Student: The target is a ketosteroid isomerase-related protein from Pseudomonadota.

Target sequence: MTDKLKPRQAMQKLADDISAGRWQDLHMIYSEDTEVRHPQARDQSALLNGRDGLKAHFERFFSTGVSLKATPIHFHDTTDPEVVIGQFTYHGRNGFGMDRFDLEACFIWRVRDGLVIDTTDFLSQPLAPRN

Starting minibinder: SVKKMSSEEIYKKILKYKEEAPDLELDESLENFKELQEIYKVNPGSFSESVKELYREFFLSLIWDLMN

Predicted complex (target, then binder):
């Protein structure tokens, strides 16, 4: 039997799967009715609706051919055992393989019964990578 | 079929797409980006340094919008 993911484990699985290029089933770590907020979204809805919304989101992004490698996550536990905050950087490369960029992430995740049920995710604008 | 384009033709196309992007739906800009990828696959030698620089600017702006 597979143990249910705890909050740190769920976020670590996202980072690991993305880093390995295993994004096609990544939506499955989210609950069916998950509420994912991106407060910086251009359209100002700031909410990705449900597991299917996450599937579409990942498909759109990774259809560009971008690859991302996550740095180790700096976790901050909270007084709520379902909630974790994680900070890390994605090192990105585009489809040409010669352009690099960084995205700094600060994600606030609630995980219940092994599934991500809501998030508030912040990302930096793409940055030129530092040494 | 996508004909081989000159560097100048590619540059003008990317510039147009970049200038249009604020007024387009995100899926439309993504389609424009995918067309540029196909143009590159057909004739990578036509991506001069100035074309690559403009392509990078368009690409990073699109990535930001797609991530959010």
């Amino acid at each position: 039997m597979t143990d249910k993911l705890k909050p740190r484990q769920a976020m670590q699985k996202l980072a690991d799967d993305i880093s390995a290029g295993r994004w096609q089933d990544l939506h499955m770590i989210y609950s069916e009715d998950t509420e994912v907020r991106h407060p910086q979204a251009r359209d100002q809805s700031a909410l990705l609706n449900g597991r299917d919304g996450l599937k579409a989101h990942f498909e759109r992004f990774f259809s560009t051919g971008v690859s991302l490698k996550a740095t180790p996550i700096h976790f901050h536990d909270t007084t709520d055992p379902e909630v974790v905050i994680g900070q890390f950087t994605y090192h990105g490369r585009n489809g040409f393989g010669m352009d690099r960029f960084d995205l700094e992430a600060c994600f606030i995740w609630r995980v219940r019964d092994g599934l991500v049920i809501d998030t508030t995710d912040f990302l930096s604008q793409p940055l030129a990578p530092r040494n | 079929s996508v004909k081989k384009m000159s560097s100048e033709e590619i540059y003008k196309k990317i510039l147009k797409y970049k200038e249009e992007a604020p007024d387009l739906e995100l899926d439309e800009s993504l389609e424009n980006f995918k067309e540029l990828q196909e143009i590159y696959k057909v004739n990578p030698g036509s991506f001069s340094e100035s074309v690559k620089e403009l392509y990078r600017e368009f690409f990073l702006s699109l990535i930001w919008d797609l991530m959010n």

All structures and binding effects here are computed, not measured in a laboratory.

What happens with Asp23Glu, Lys34Arg, Lys52Tyr and Met67Gln in the binder? Asp23 has no lasting contact, Lys34 hydrogen-bonds to target Ser63, Lys52 lies against target Met98, and Met67 nestles among the target's Phe61, Leu103 and Leu123.

Tutor: This variant is predicted to bind worse, so the start remains our reference. Tyr52 hydrogen-bonds to target Asp99, but Arg34 only grazes Ser63, and Gln67 loses Phe61 and Leu103. A polar amide probably suits that hydrophobic patch poorly, though the mutations cannot be judged separately.

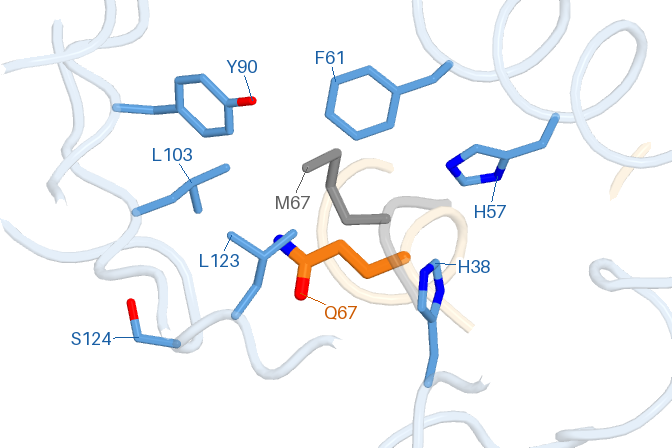
Met67Gln near target Phe61, Leu103 and Leu123, with the old side chain gray, the new one orange and target residues blue. Here and below, any dashes link polar atoms that lie close in one sampled model; the text goes by what most predictions agree on, which may be fewer bonds.

Student: And Pro22Asp alone? That proline, in the first helix, just brushes target Arg42.

Tutor: Predicted binding is weaker. Asp22 forms no salt bridge with Arg42, and binder Leu24 loses its backbone hydrogen bond to that arginine. Proline's rigidity may help position this stretch.

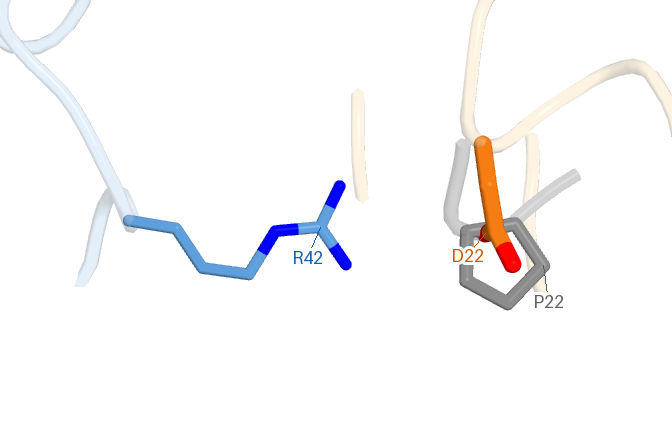
Pro22Asp beside target Arg42.

Student: What about Leu26Val, in the second helix? Leu26 also has only a glancing contact with target Arg42.

Tutor: Predicted binding is essentially unchanged, and the reference stays. Valine is just as peripheral, so the shorter side chain probably gives up little.

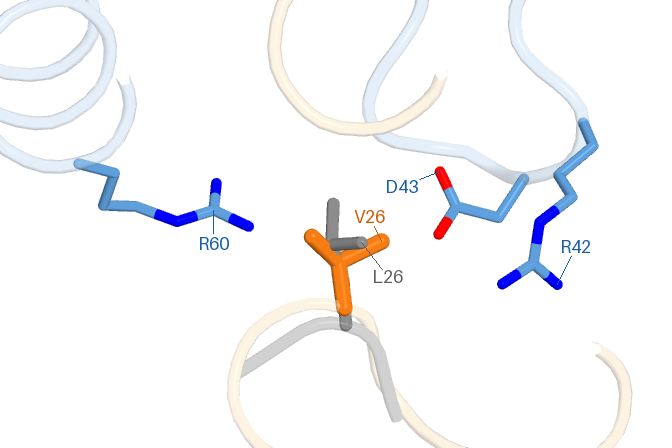
Leu26Val with target Arg42, Asp43 and Arg60.

Student: Leu60, in the third helix, rests on target Phe101 and Pro126. How does Leu60Phe fare?

Tutor: It is predicted to bind about equally well, and is not adopted. The ring meets the same partners, suggesting that either hydrophobic side chain serves.

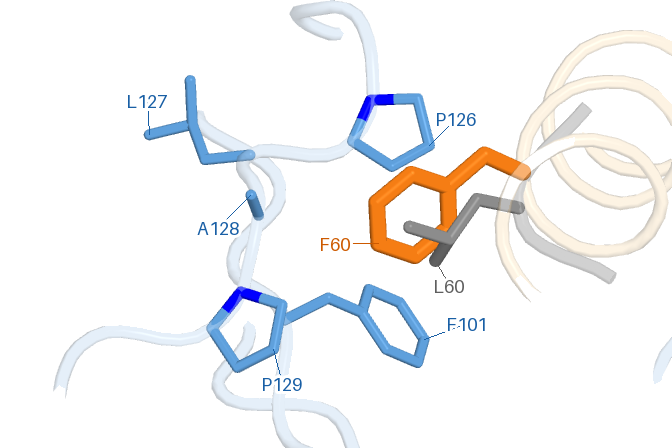
Leu60Phe beside target Phe101 and Pro126.

Student: Next come Asp27Ala, Lys34Glu, Phe59Leu and Asn68Phe. On the target, Asp27 skims Arg60, Lys34 bonds to Ser63, Phe59 contacts Val66, Asn94 and Phe101, and Asn68 meets Gln40 and Ala41.

Tutor: Together they are expected to reduce affinity greatly. No reliable bound arrangement emerges, so there are no new contacts to explain the loss or single out a mutation.

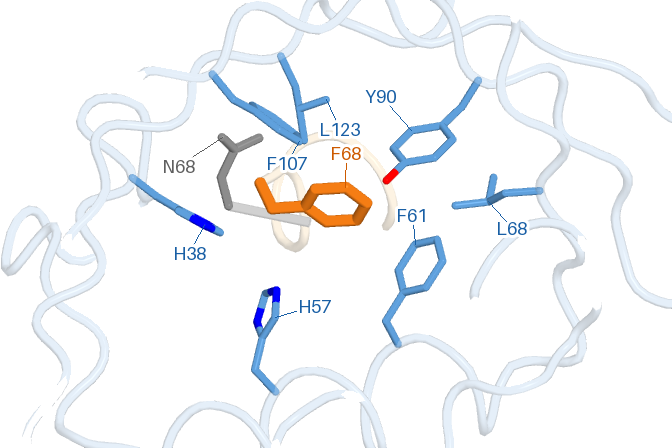
Asn68Phe, overlaid on the reference pose, near target His38, Phe61 and Leu123.

Student: What of Ile63Leu? Ile63 sits among the target's Phe61, Thr64, Val66 and Phe101.

Tutor: Expected affinity hardly moves, so we keep isoleucine. Leucine retains all those neighbors except Thr64. Hydrophobic bulk seems to matter more here than where the side chain branches.

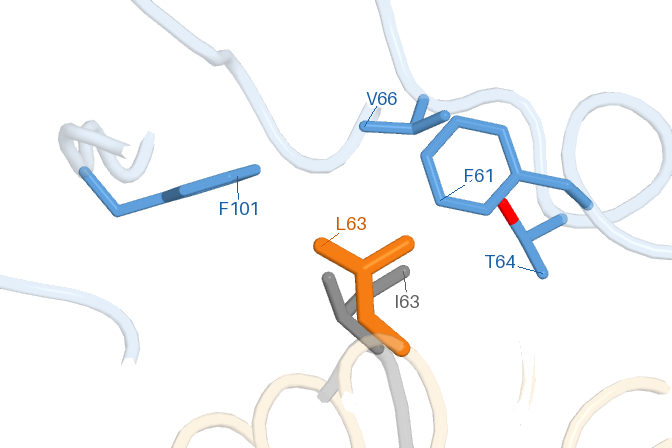
Ile63Leu among target Phe61, Thr64, Val66 and Phe101.

Student: Suppose we combine Tyr55Leu and Asn68Gln. Tyr55 leans on target Phe96, and the terminal Asn68 on target Gln40 and Ala41.

Tutor: The pair is predicted to bind better and becomes the reference. Both positions keep their partners, and the backbone of Gln68 adds a hydrogen bond to target His38. Elsewhere, binder Asp27 pairs with target Arg60, and binder Phe33 reaches Phe96. Better anchoring of the tail may help, but that salt bridge also appears in variants that do not improve.

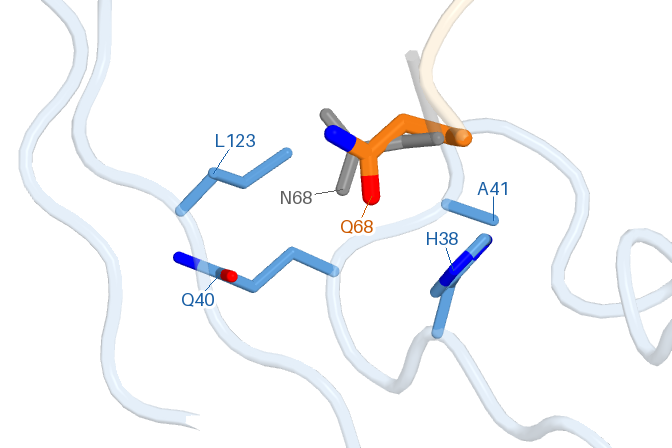
Asn68Gln with target His38, Gln40 and Ala41.

Student: From there, what do Phe33Tyr, Lys34Phe, Lys52Arg and Leu55Phe do? On the target, Phe33 touches Thr64 and Phe96, Lys34 bonds to Ser63, Lys52 meets Met98, and Leu55 meets Phe96.

Tutor: They are expected to enhance affinity, and all are carried forward. Tyr33 keeps the ring contacts and adds a hydrogen bond to the Thr64 backbone. Phe34 lies against Ser63, Arg52 stays on Met98, and Phe55 spans Phe96 and Met98. The added bond and fuller coverage of this hydrophobic loop are plausible reasons, though neither is isolated.

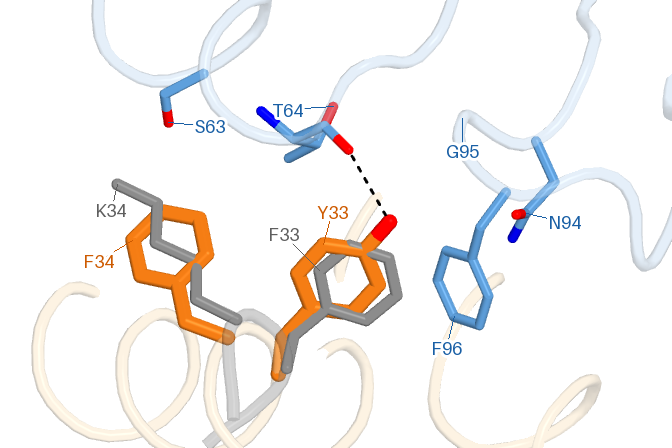
Phe33Tyr and Lys34Phe near target Ser63, Thr64 and Phe96.

Student: How about Leu30Gln, Phe34Leu, Gln37Ala and Arg56Lys? Leu30 lightly touches target Arg60, Ser63 and Thr64, and Phe34 covers Ser63. Gln37 bonds to the Thr64 backbone and touches Phe96, while Arg56 forms a salt bridge with target Asp99 and bonds to the Arg100 backbone.

Tutor: Predicted binding is much weaker. Gln30 finds hydrogen bonds to Arg60 and Ser63, and Lys56 to target Pro129 and Asn131. However, Leu34 hardly reaches Ser63, Arg56's salt bridge and backbone bond disappear, and neither Ala37 nor binder Tyr33 bonds to Thr64. The new bonds apparently cannot compensate.

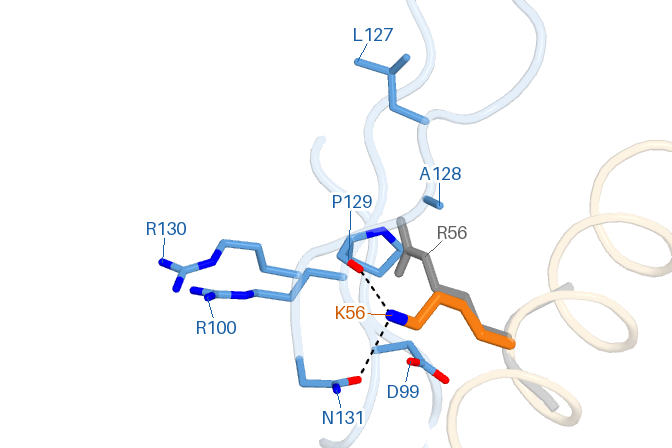
Arg56Lys with target Asp99, Arg100, Pro129 and Asn131.

Student: Consider Phe34Lys, Val51Thr, Phe59Tyr and Leu60Phe. Val51 has no regular partner. On the target, Phe34 contacts Ser63, Phe59 contacts Val66, Asn94 and Phe101, and Leu60 contacts Phe101 and Pro126.

Tutor: This set is predicted to bind worse. Lys34 bonds to Ser63, Thr51 stays unengaged and Phe60 keeps its partners. Tyr59 hydrogen-bonds to Asn94 and target Asp99 but leaves Val66 and Phe101, so its hydroxyl may draw the ring off the hydrophobic surface. Binder Tyr33 also loses its bond to target Thr64.

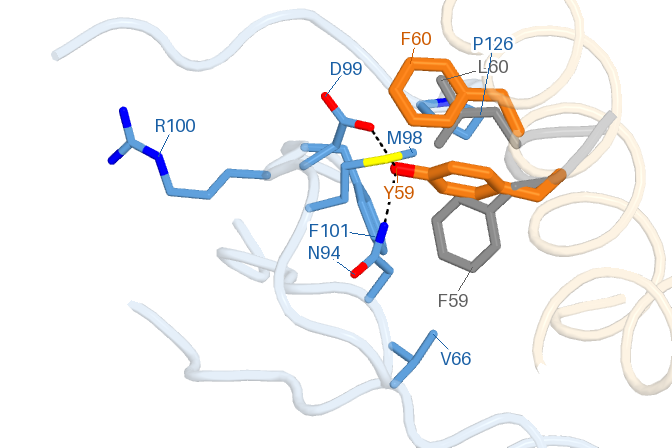
Phe59Tyr and Leu60Phe near target Val66, Asn94, Asp99 and Phe101.

Student: What follows from Leu26Ile, Phe34Met, Phe55Leu and Met67Leu? Leu26 now rests on target Arg60, Phe34 on Ser63, and Phe55 on Phe96 and Met98. Met67 reaches the target's Phe61, Leu68, Tyr90, Leu103 and Leu123.

Tutor: A large drop in affinity is expected. Leu55 keeps its partners, but Ile26 loosens, Met34 disengages, and Leu67 falls short of target Leu68 and Tyr90. Tyr33's bond is lost again. Branched leucine may lack methionine's reach into the pocket, although the other changes could contribute.

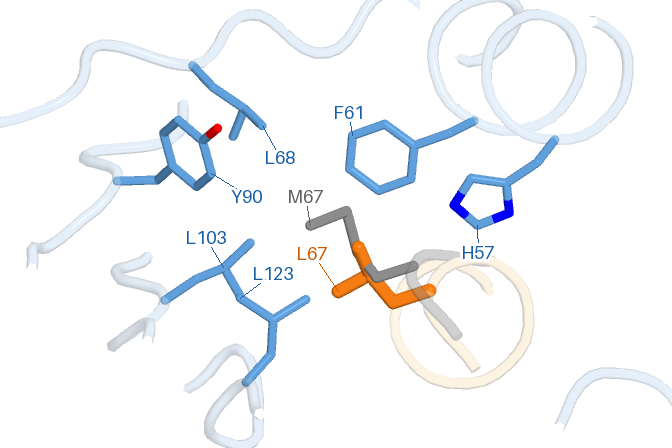
Met67Leu among target Phe61, Leu68, Tyr90, Leu103 and Leu123.

Student: And Met67Tyr with Gln68Tyr? Met67 occupies that pocket, while Gln68 touches target Gln40 and Ala41 and bonds through its backbone to His38.

Tutor: The variant is predicted to bind far worse. Tyr67 keeps Phe61 and Leu123 but misses the rest of the pocket. Tyr68 trades the His38 bond for one to the Leu123 backbone, and binder Trp64 loses Leu123. Rigid rings may fit poorly where a flexible chain can settle.

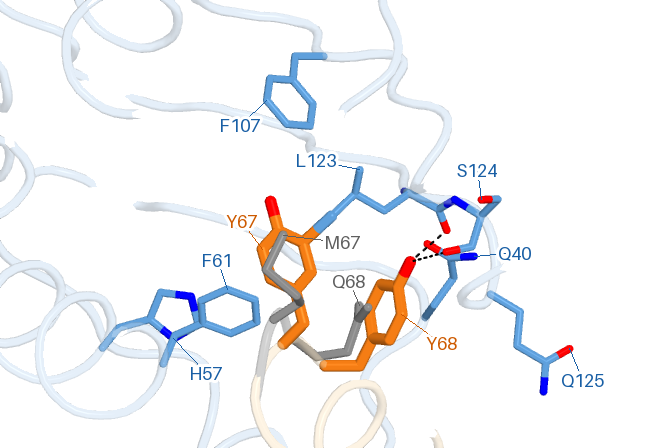
Met67Tyr and Gln68Tyr near target Gln40, Phe61 and Leu123.

Student: Take Phe34Gly, Gln37Gly, Phe59Val and Leu66Met. On the target, Phe34 meets Ser63, Gln37 meets Thr64 and Phe96, Phe59 meets Val66, Asn94 and Phe101, and Leu66 meets Arg60.

Tutor: Predicted binding is far weaker. Met66 moves to target Phe61, but the glycines contribute almost no contact and Val59 merely brushes Asn94. Binder Ile63 also loses Thr64 and Val66. Stripping away so much side chain probably loosens the interface, and glycine may destabilize the second helix.

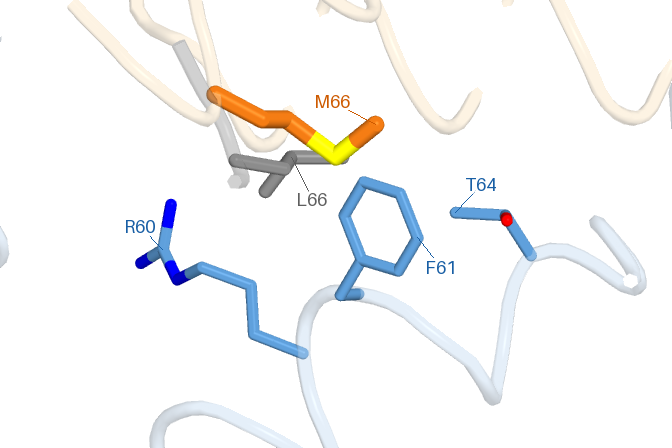
Leu66Met with target Arg60, Phe61 and Thr64.

Student: What about Leu30Ile and Phe34Trp? Leu30 skirts target Arg60, Ser63 and Thr64, and Phe34 lies on Ser63.

Tutor: These are expected to reduce affinity. Ile30 settles against Thr64, yet Trp34 makes only faint contact, and binder Tyr33 and Gln37 both lose their bonds to the Thr64 backbone. The new shapes may nudge the helix out of position.

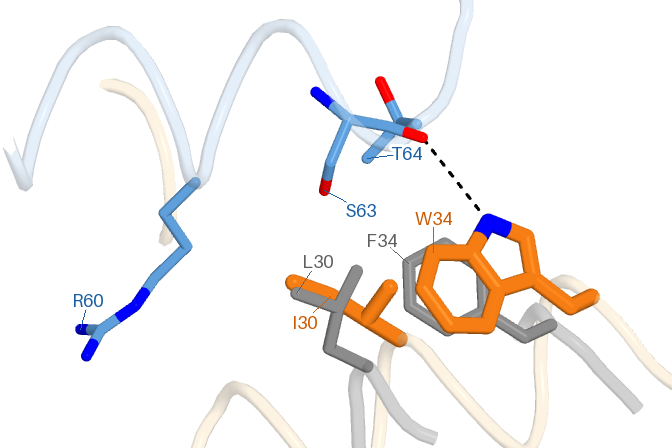
Leu30Ile and Phe34Trp near target Arg60, Ser63 and Thr64.

Student: Leu26 and Leu66 both lean on target Arg60. How do Leu26Asp and Leu66Trp fare?

Tutor: The pair is predicted to bind much worse. Asp26 hardly engages Arg60, Trp66 lodges against target His57, Phe58 and Phe61, and the whole binder shifts. Binder Leu60 loses target Phe101, and binder Asp23 approaches the like-charged target Asp43. The bulky tryptophan may gain its contacts at the expense of the overall fit.

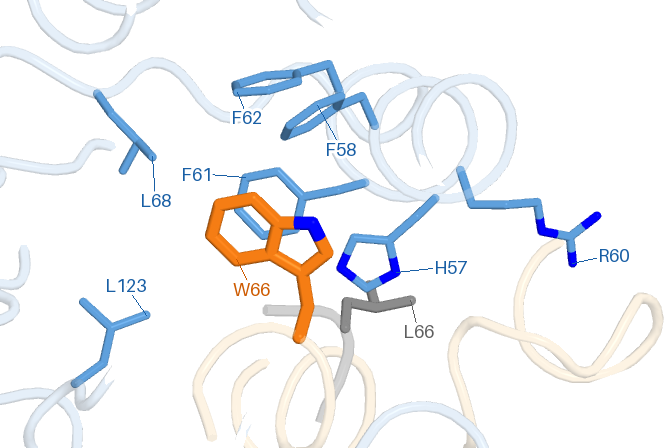
Leu66Trp beside target His57, Phe58 and Phe61.

Student: What does Arg56Gln do alone? Arg56 has the salt bridge to target Asp99 and the hydrogen bond to the Arg100 backbone.

Tutor: Predicted binding is stronger, making this the new reference. Gln56 keeps the backbone bond, still lies against Asp99, and adds a hydrogen bond to target Asn94. Binder Arg52 takes over the salt bridge, and binder Phe55 also meets Asn94. A neutral amide, able to donate and accept hydrogen bonds, seems to suit this spot when a neighbor supplies the charge.

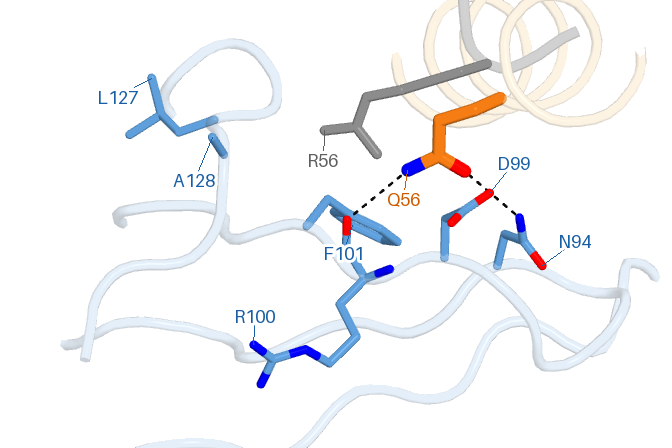
Arg56Gln with target Asn94, Asp99 and Arg100.

Student: And Ser46Asn? Ser46 is in a binder loop, with no persistent target contact.

Tutor: It is predicted to bind much the same, and serine stays. Asparagine does not engage the target either, as might be expected for a polar swap away from the interface.

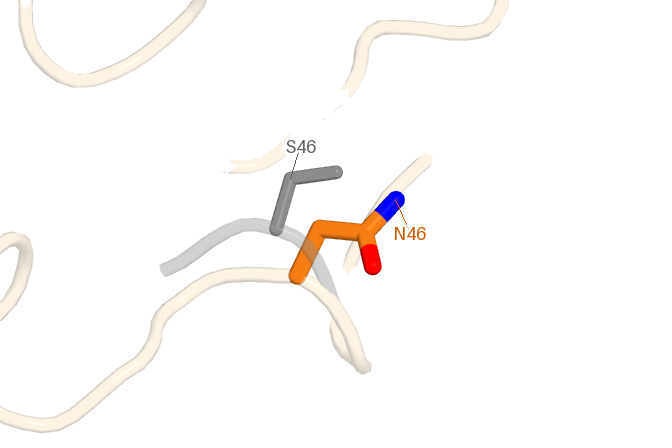
Ser46Asn, with no target residue close enough to draw.

Student: Its neighbor Phe47 rests against target Phe96. What about Phe47Ile?

Tutor: That mutation is expected to reduce affinity. Ile47 makes no lasting contact, binder Tyr33 loses Phe96, and binder Arg52 and Phe55 lose target Met98 and Asn94, respectively. The ring probably helps organize the cluster around this target loop.

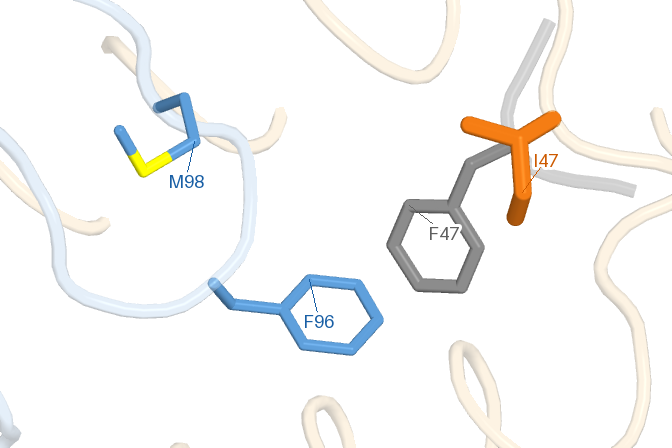
Phe47Ile near target Phe96 and Met98.

Student: Which design comes out best overall?

Tutor: The one carrying Phe33Tyr, Lys34Phe, Lys52Arg, Tyr55Phe, Arg56Gln and Asn68Gln relative to the start. It is predicted to bind far better, with a confidently modelled interface.

Final sequence: SVKKMSSEEIYKKILKYKEEAPDLELDESLENYFELQEIYKVNPGSFSESVRELFQEFFLSLIWDLMQ

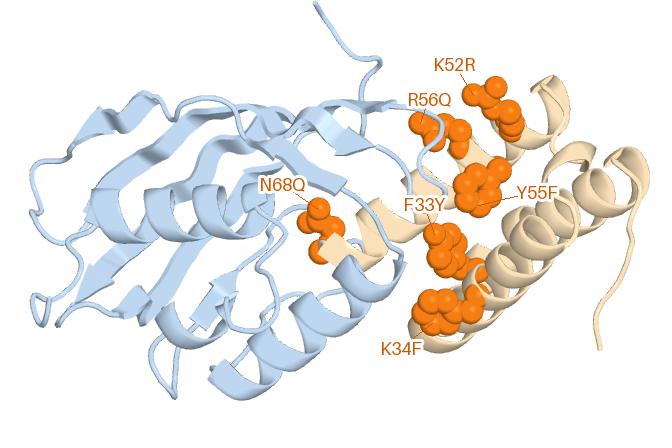
The final complex, with the target pale blue, the binder pale orange and side chains that differ from the start as orange spheres.

Student: So what does this target want from a binder?

Tutor: The predictions favor a hydrophobic face on the third helix. Binder Phe59, Leu60 and Ile63 gather around target Phe101, Trp64 covers target Leu123 through Pro126, and flexible Met67 fits among target Phe61, Leu103 and Leu123. Position 60 tolerates phenylalanine, and 63 leucine. They also favor aromatic rings at binder positions 33, 40, 47 and 55 around target Phe96 and Met98, with Phe34 over target Ser63.

Polar groups complete the preferred fit. From binder to target, Tyr33 bonds to the Thr64 backbone, Gln56 to Asn94 and the Arg100 backbone, and the backbones of Met67 and Gln68 to His38. Salt bridges join Asp27 to Arg60, Arg52 to Asp99, and Asp65 to Arg42.

The clearest things to avoid are Pro22Asp and Phe47Ile, each predicted to weaken binding alone. The predictions also disfavor replacing Phe59 or Met67, putting tryptophan at 34 or 66, and placing glycines in the second helix, although that evidence comes only from combined mutations.